The target is the SCP2 domain of Xenopus laevis hydroxysteroid dehydrogenase-like protein 2: ASPLQETFKAIERSVNEEAVKSTQGIYQFVLSGEESGNWFLDLKNDKGGVGKGEPSTKADVVMSMDSGDFIKMFAGKMKPTMAFMSGKLKIKGDMGLALKLEKILGQMN

The starting binder is an antibody Fv: VH: QVQLVQSGAEVKKPGASVKVSCKGSGYTFALSLMHWVRQAPGQRLEWIGEILPGVSETKYNQKFKGRVTLTVDISASTAYMELSSLRSEDTAVYYCARMTRFPRVSRDIWGQGTLVTVSS VL: DVVMTQSPLSLPVTPGEPASISCRSSQSVVDSDGDYYFNWYLQKPGQSPQLLIYGASKLASGVPDRFSGSGSGTDFTLKISRVEAEDVGVYYCMQYLQDPYTFGQGTKVEIK

The two are predicted to dock like this:
Amino acid sequence: ASPLQETFKAIERSVNEEAVKSTQGIYQFVLSGEESGNWFLDLKNDKGGVGKGEPSTKADVVMSMDSGDFIKMFAGKMKPTMAFMSGKLKIKGDMGLALKLEKILGQMN
Amino acid sequence: QVQLVQSGAEVKKPGASVKVSCKGSGYTFALSLMHWVRQAPGQRLEWIGEILPGVSETKYNQKFKGRVTLTVDISASTAYMELSSLRSEDTAVYYCARMTRFPRVSRDIWGQGTLVTVSS
Amino acid sequence: DVVMTQSPLSLPVTPGEPASISCRSSQSVVDSDGDYYFNWYLQKPGQSPQLLIYGASKLASGVPDRFSGSGSGTDFTLKISRVEAEDVGVYYCMQYLQDPYTFGQGTKVEIK
Repeated sequence: ASPLQETFKAIERSVNEEAVKSTQGIYQFVLSGEESGNWFLDLKNDKGGVGKGEPSTKADVVMSMDSGDFIKMFAGKMKPTMAFMSGKLKIKGDMGLALKLEKILGQMN
Repeated sequence: QVQLVQSGAEVKKPGASVKVSCKGSGYTFALSLMHWVRQAPGQRLEWIGEILPGVSETKYNQKFKGRVTLTVDISASTAYMELSSLRSEDTAVYYCARMTRFPRVSRDIWGQGTLVTVSS
Repeated sequence: DVVMTQSPLSLPVTPGEPASISCRSSQSVVDSDGDYYFNWYLQKPGQSPQLLIYGASKLASGVPDRFSGSGSGTDFTLKISRVEAEDVGVYYCMQYLQDPYTFGQGTKVEIK
């Protein structure tokens, strides 16, 4: 599996009811570059989940970036706030949910 | 259990190369930064570099650039550090370490170390 | 490179007494968000380094609360409120805001 697919598998393995309860949000990732595609992380409904494409209900935050940069961010090599300020990460929607992502990804990796 | 297990001690002559391995288990190898740090006898810890296996991105301490190569074998969950043109001052214990660069989260795990002795 | 300077380099202690170690960086190790890229490590005899304090002041998992860290910008302190025999070893500060990552000289804590 590609590094991006492995990233979302790792995220999926770490999704649980506590994460859903504490987050209450749906993330849409719009990833470009070497491997492109849309992915979602549902930390709002039921036990949560991860999938390719669009969530069944509207995402609360849409995060767009290069897929290589996303993997670096997941690994802790790129801080989400710095990626946002530098223009590498574009955020539309609930900024509070975007700020929670660093903690969520750090717990998963 | 997250573990990093390194290859055994090496004795080398000046001018040779050494390749130290570090096998990771209990976590997603491709997605975590792997760092290499060495410690010469009685000296401070010295960062050699890092690699992010999933994207094969490396960063080296300039002191070692040109002599060190970091690589990975993702299917074997193993990282490698190769140091060439060895000198006596390269005698040290070499560590691999999984370290996060995020200041708010820490998941430090270190290998047991590999003694590399360079002597005539 | 960011130079990390520890003081003292040798610290003989009596069990039960407090200990304090200083580390000074040649440049700020705090980013624009106010996050500290500064850790303390303990290397016990014959062992690999272990993380004690991250983010200048946060205890790593499993570290006793007799350890604490504090500091600002360029000046940092590790304190042990009551030294125990198991605390002997060499303590290192480290910064990772700027490449290369750099460590202090080490402070050897030993029972006198």

The site centres on target residues Ile71 to Met82, where Lys72, Lys77 and Lys79 flank the small Ala75 and Gly76, and extends to both ends of the domain. Antibody residues carry H: or L: for the heavy or light chain and are numbered sequentially along each; target residues have no prefix. All structures and binding effects here are computed, and only experiments could confirm them.

The first mutant combines H:Glu57→Asp with L:Asp33→Tyr and ranks level with the start. The shorter acid keeps the salt bridges to Lys72 and Lys77, while the tyrosine gives up a salt bridge to Lys79 and a hydrogen bond to Thr81. The effects may be small or may cancel. The starting design remains the current lead.

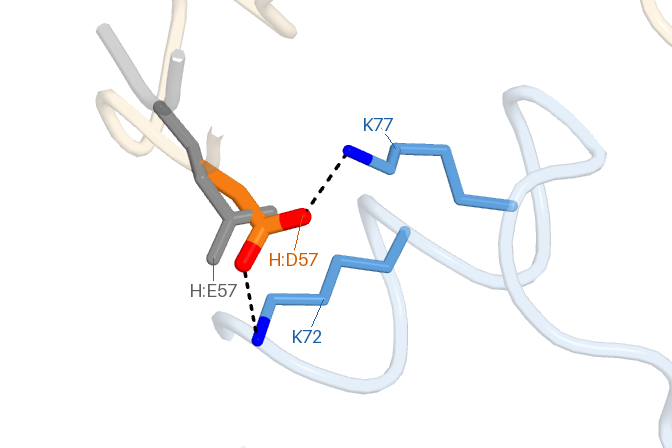
H:Glu57→Asp beside Lys72 and Lys77, with the old side chain gray, the new one orange and target residues blue. Throughout, dashed lines are the polar contacts of just the one model drawn; only those that persist from model to model count as bonds in the text.

With H:Glu57→Trp, H:Arg107→His and L:Asp31→Lys, the antibody is expected to be a far weaker binder. It cannot be placed reliably on the target, so only the old contacts offer clues. Two acids that paired with lysines are gone, one replaced by a charge likely to repel Lys79, as is an arginine that bonded to the target's C-terminal backbone.

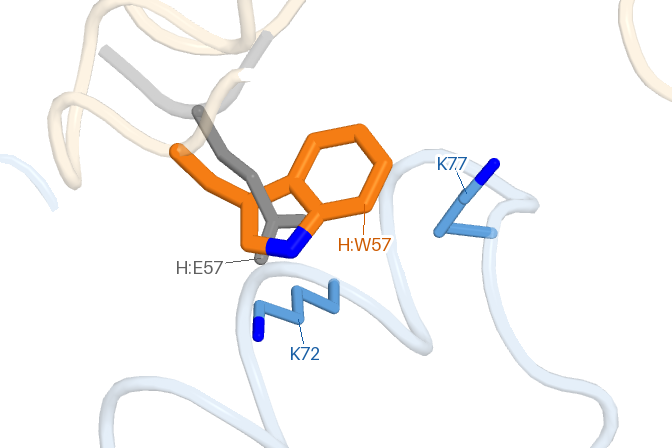
H:Glu57→Trp, shown with Lys72 and Lys77.

Pairing H:Val105→Ser with L:Asp99→Glu leaves the ranking essentially unchanged, and neither is kept. Serine loses the valine's contact with Gly106, which seems to matter little, and neither acid at L:99 engages the target steadily.

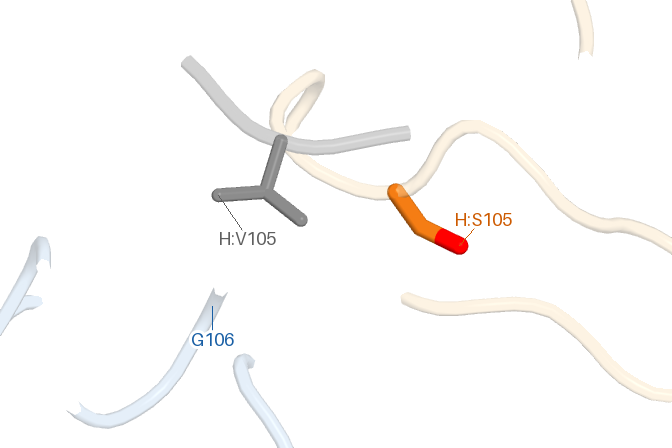
H:Val105→Ser, shown with Gly106.

The mutant carrying H:Arg104→Lys and L:Tyr96→Gln comes out ahead in the prediction and becomes the current lead. The arginine, in CDR-H3, sat near the like charge of Lys79. The lysine instead lies against Ala75 and hydrogen-bonds to the backbone of Phe74, Leu105 and Met108. Carbonyl oxygens near helix ends suit an ammonium group, which plausibly explains the gain. Neither residue at L:96 makes a lasting contact, though an indirect contribution is possible.

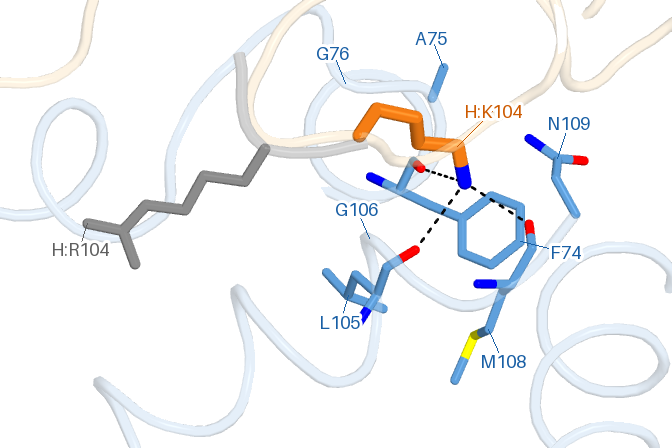
H:Arg104→Lys among Phe74, Ala75, Leu105 and Met108, with the old binder laid onto the new pose.

Adding H:Glu57→Asp, H:Phe102→Trp and L:Tyr36→Thr gives a mutant that ranks higher, and all three are carried forward. The aspartate, in CDR-H2, bridges Lys72 and Lys77 just as the glutamate did, and the other two positions have no stable hold on the target before or after. L:Asp33 now also rests against Lys79, but the contacts do little to explain the improvement.

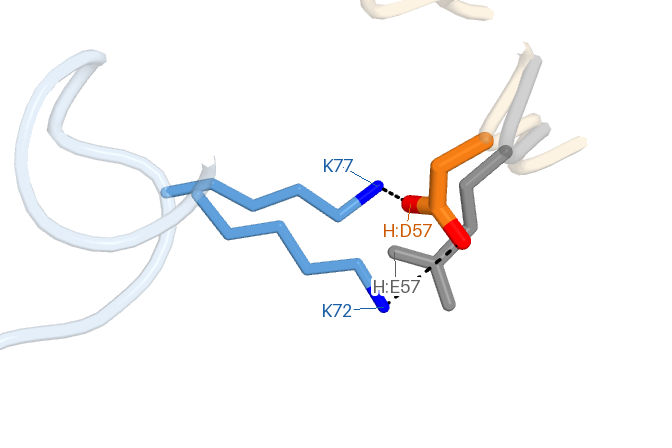
H:Glu57→Asp, shown with Lys72 and Lys77.

In CDR-L1, L:Asp31→Tyr and L:Asp33→Trp together rank far lower than the current lead. The tyrosine settles against Met82 and the tryptophan against Thr81, but both salt bridges to Lys79 disappear, and H:Lys104 loses its bond to Phe74. Aromatic packing appears to be a poor exchange for charge pairing around this lysine.

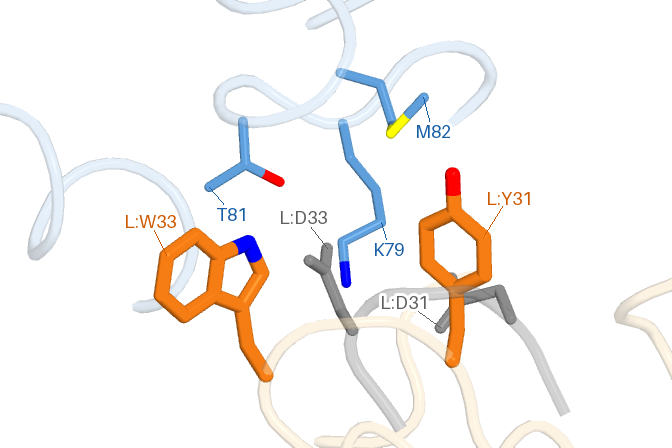
L:Asp31→Tyr and L:Asp33→Trp, with Lys79, Thr81 and Met82.

The combination of H:Pro103→Lys and L:Asp35→Tyr comes out far behind in the prediction. Both original residues addressed Lys79, the proline by packing and the aspartate by a salt bridge. The antibody shifts, the tyrosine finds no steady partner, and the new lysine bonds to the backbone of Phe74 and Met108 while H:Lys104 lets go of Phe74. One lysine thus seems merely to displace another, leaving the losses at Lys79 uncompensated.

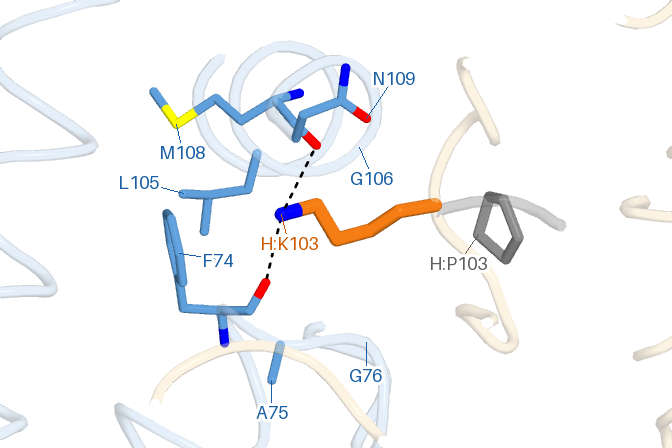
H:Pro103→Lys near Phe74, Gly76, Gly106 and Met108.

Two reversions, H:Asp57→Glu and L:Gln96→Tyr, are expected to make a much weaker binder. The local contacts do not show why: glutamate retains both salt bridges, and L:96 still has no regular partner. Farther away, H:Leu31 loses Glu6 and Phe74, and H:Leu33 loses Lys77. One or both of the smaller residues may help the antibody seat itself, and both stay in the current lead.

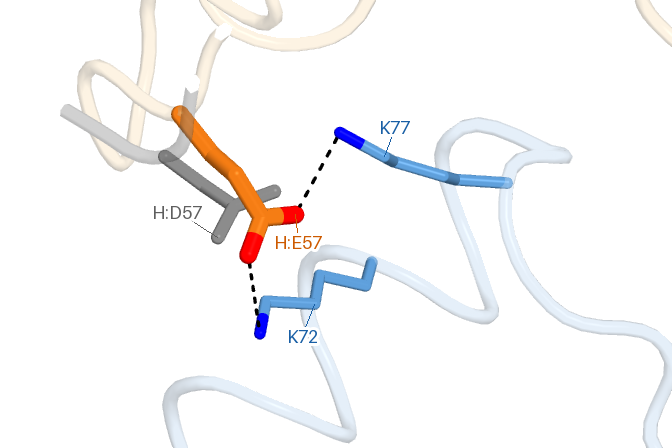
H:Asp57→Glu beside Lys72 and Lys77.

A mutant with H:Thr28→Lys, H:Gly54→Met and L:Ser32→Tyr ranks lower. All three positions previously only grazed the target. Methionine now meets Pro3, Glu6 and Ile71, and tyrosine covers Thr81, Met82 and Met85, but the lysine brings a positive charge close to Arg13. The binding orientation also changes, separating H:Pro103 from Lys79. Repulsion or displacement may outweigh the added surface.

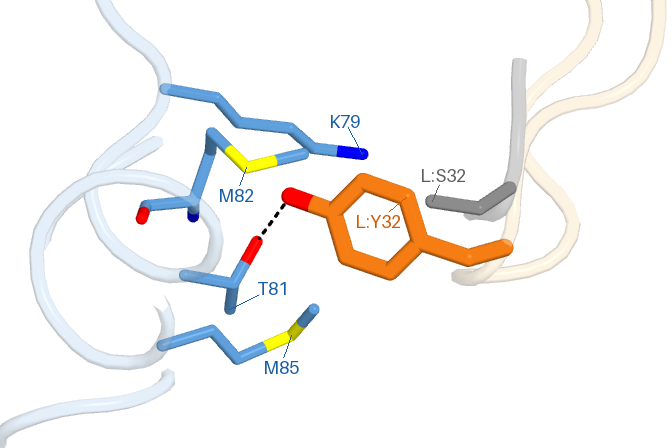
L:Ser32→Tyr, with Lys79, Thr81, Met82 and Met85.

Together, H:Thr58→Asp, H:Pro103→Tyr and L:Asp33→Tyr fall far behind in the prediction. The new acid does not pair with Lys77, which the threonine brushed. H:Tyr103 preserves the packing against Lys79, but L:Tyr33 trades its bonds to Lys79 and Thr81 for contact with Met82, and H:Lys104 loses Phe74 and Ala75. Since L:Asp33→Tyr was tolerated in the first mutant, its cost may depend on context, or the other substitutions may be responsible.

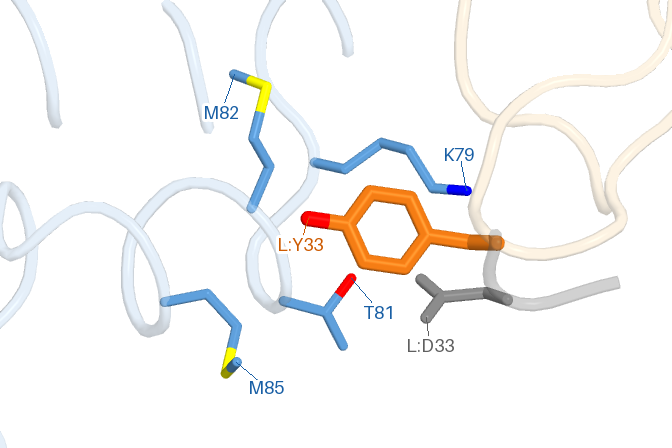
L:Asp33→Tyr, with Lys79, Thr81, Met82 and Met85.

Introducing H:Lys59→Gln and L:Ser32→Trp produces a near tie, so the current lead stands. Both positions gain contacts where they had only marginal ones: glutamine hydrogen-bonds to Lys77, and tryptophan lies across Thr81, Met82 and Met85. Meanwhile H:Pro103 parts from Lys79, and H:Lys104 from Phe74 and Ala75. Gains at the rim may be offset by losses at the centre.

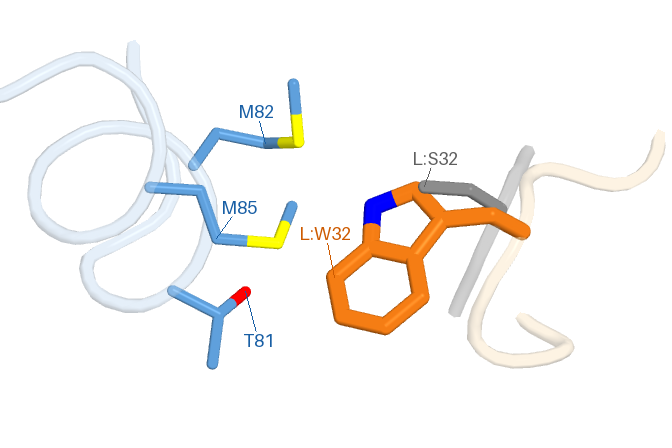
L:Ser32→Trp beside Thr81, Met82 and Met85.

The mutant bearing H:Thr28→Ser, H:Asp57→Glu and H:Pro103→Ile is expected to be a weaker binder. Serine stays as peripheral as threonine, and glutamate keeps the salt bridges. Isoleucine touches Glu102 where proline touched Lys79, and the neighbouring H:Lys104 loses its bond to Met108. Every mutant replacing this proline has ranked lower, suggesting that its rigid ring shapes CDR-H3, although it is never changed alone.

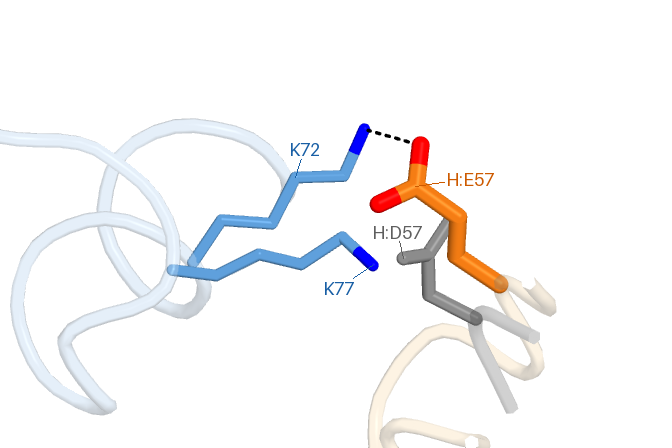
H:Asp57→Glu, shown with Lys72 and Lys77.

With H:Leu33→Phe and H:Arg107→Phe, the design ranks higher and becomes the current lead. The leucine, in CDR-H1, leaned on Lys77; the phenylalanine lies on Ala75 and Gly76, whose small size probably lets a flat ring approach the backbone. H:107 has no persistent contact in either design. The antibody repositions, so that H:Arg101 bonds to the backbone of Phe74 while H:Glu50 and H:Asp57 give up their salt bridges to Lys77. The gain may arise from this new fit as a whole.

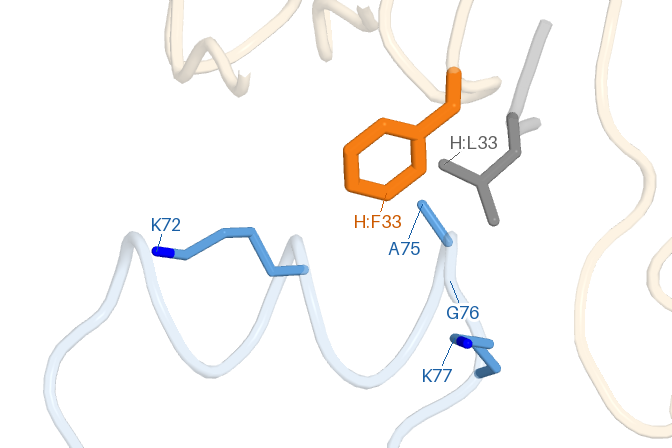
H:Leu33→Phe, with Lys72, Ala75, Gly76 and Lys77.

Substituting H:Phe33→Asp and H:Met99→Leu puts the design far behind in the prediction. Aspartate forms a salt bridge with Lys77, and H:Glu50 regains its own. However, the ring's cover over Ala75 and Gly76 is lost, along with the methionine's slight touch on Gly76 and the packing of H:Leu52 on Ile71 and H:Arg101 on Phe74. Close packing here appears to be worth more than extra charge pairs.

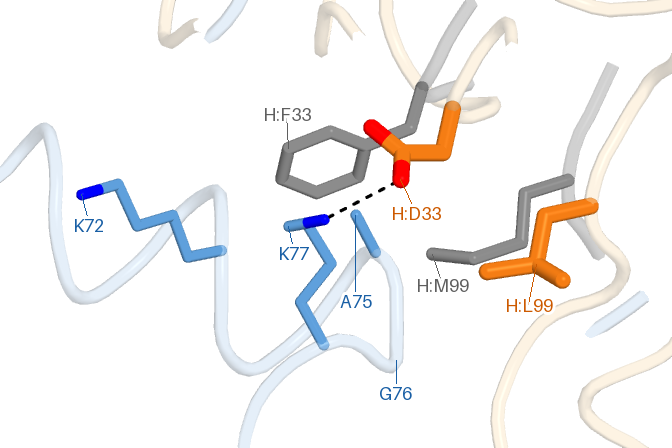
H:Phe33→Asp and H:Met99→Leu, with Lys72, Ala75, Gly76 and Lys77.

The best design therefore carries H:Leu33→Phe, H:Glu57→Asp, H:Phe102→Trp, H:Arg104→Lys, H:Arg107→Phe, L:Tyr36→Thr and L:Tyr96→Gln. Its interface is modelled with confidence, and it is expected to be a far stronger binder than the start.

Its sequence is: VH: QVQLVQSGAEVKKPGASVKVSCKGSGYTFALSFMHWVRQAPGQRLEWIGEILPGVSDTKYNQKFKGRVTLTVDISASTAYMELSSLRSEDTAVYYCARMTRWPKVSFDIWGQGTLVTVSS VL: DVVMTQSPLSLPVTPGEPASISCRSSQSVVDSDGDTYFNWYLQKPGQSPQLLIYGASKLASGVPDRFSGSGSGTDFTLKISRVEAEDVGVYYCMQQLQDPYTFGQGTKVEIK

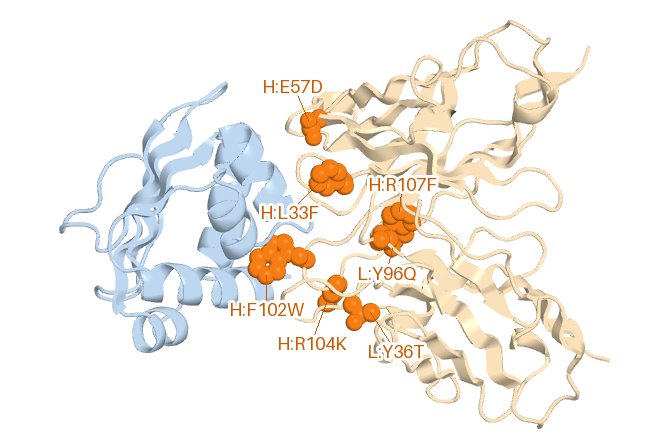
The final complex, with the target pale blue, the binder pale orange and side chains that differ from the start as orange spheres.

The predictions favor a binder that meets this target's lysines with acids and fits closely over the small residues between them. L:Asp31, L:Asp33 and L:Asp35 surround Lys79, while an acid at H:57, probably best as aspartate, pairs with Lys72. An aromatic ring at H:33 covers Ala75 and Gly76, and the aliphatic H:Leu52 and H:Val55 rest on Ile71. Lys77 can do without a salt bridge, being held in the final model by the backbone of L:Gln96 and L:Leu97 and the ring of L:Tyr101.

In CDR-H3, the favored pattern is proline at H:103, a large aromatic at H:102, where tryptophan ends up spanning Gly76, Pro80 and Leu105, and a basic side chain for the backbone of Phe74 and Leu105. That role passes from H:Lys104 to H:Arg101 in the final model. The predictions discourage trading the acids around Lys79 for aromatic or basic residues, replacing the proline, or placing an acid at H:33. Mutants that add bulky rings near Thr81 and Met82 make new contacts there, but none ranks higher.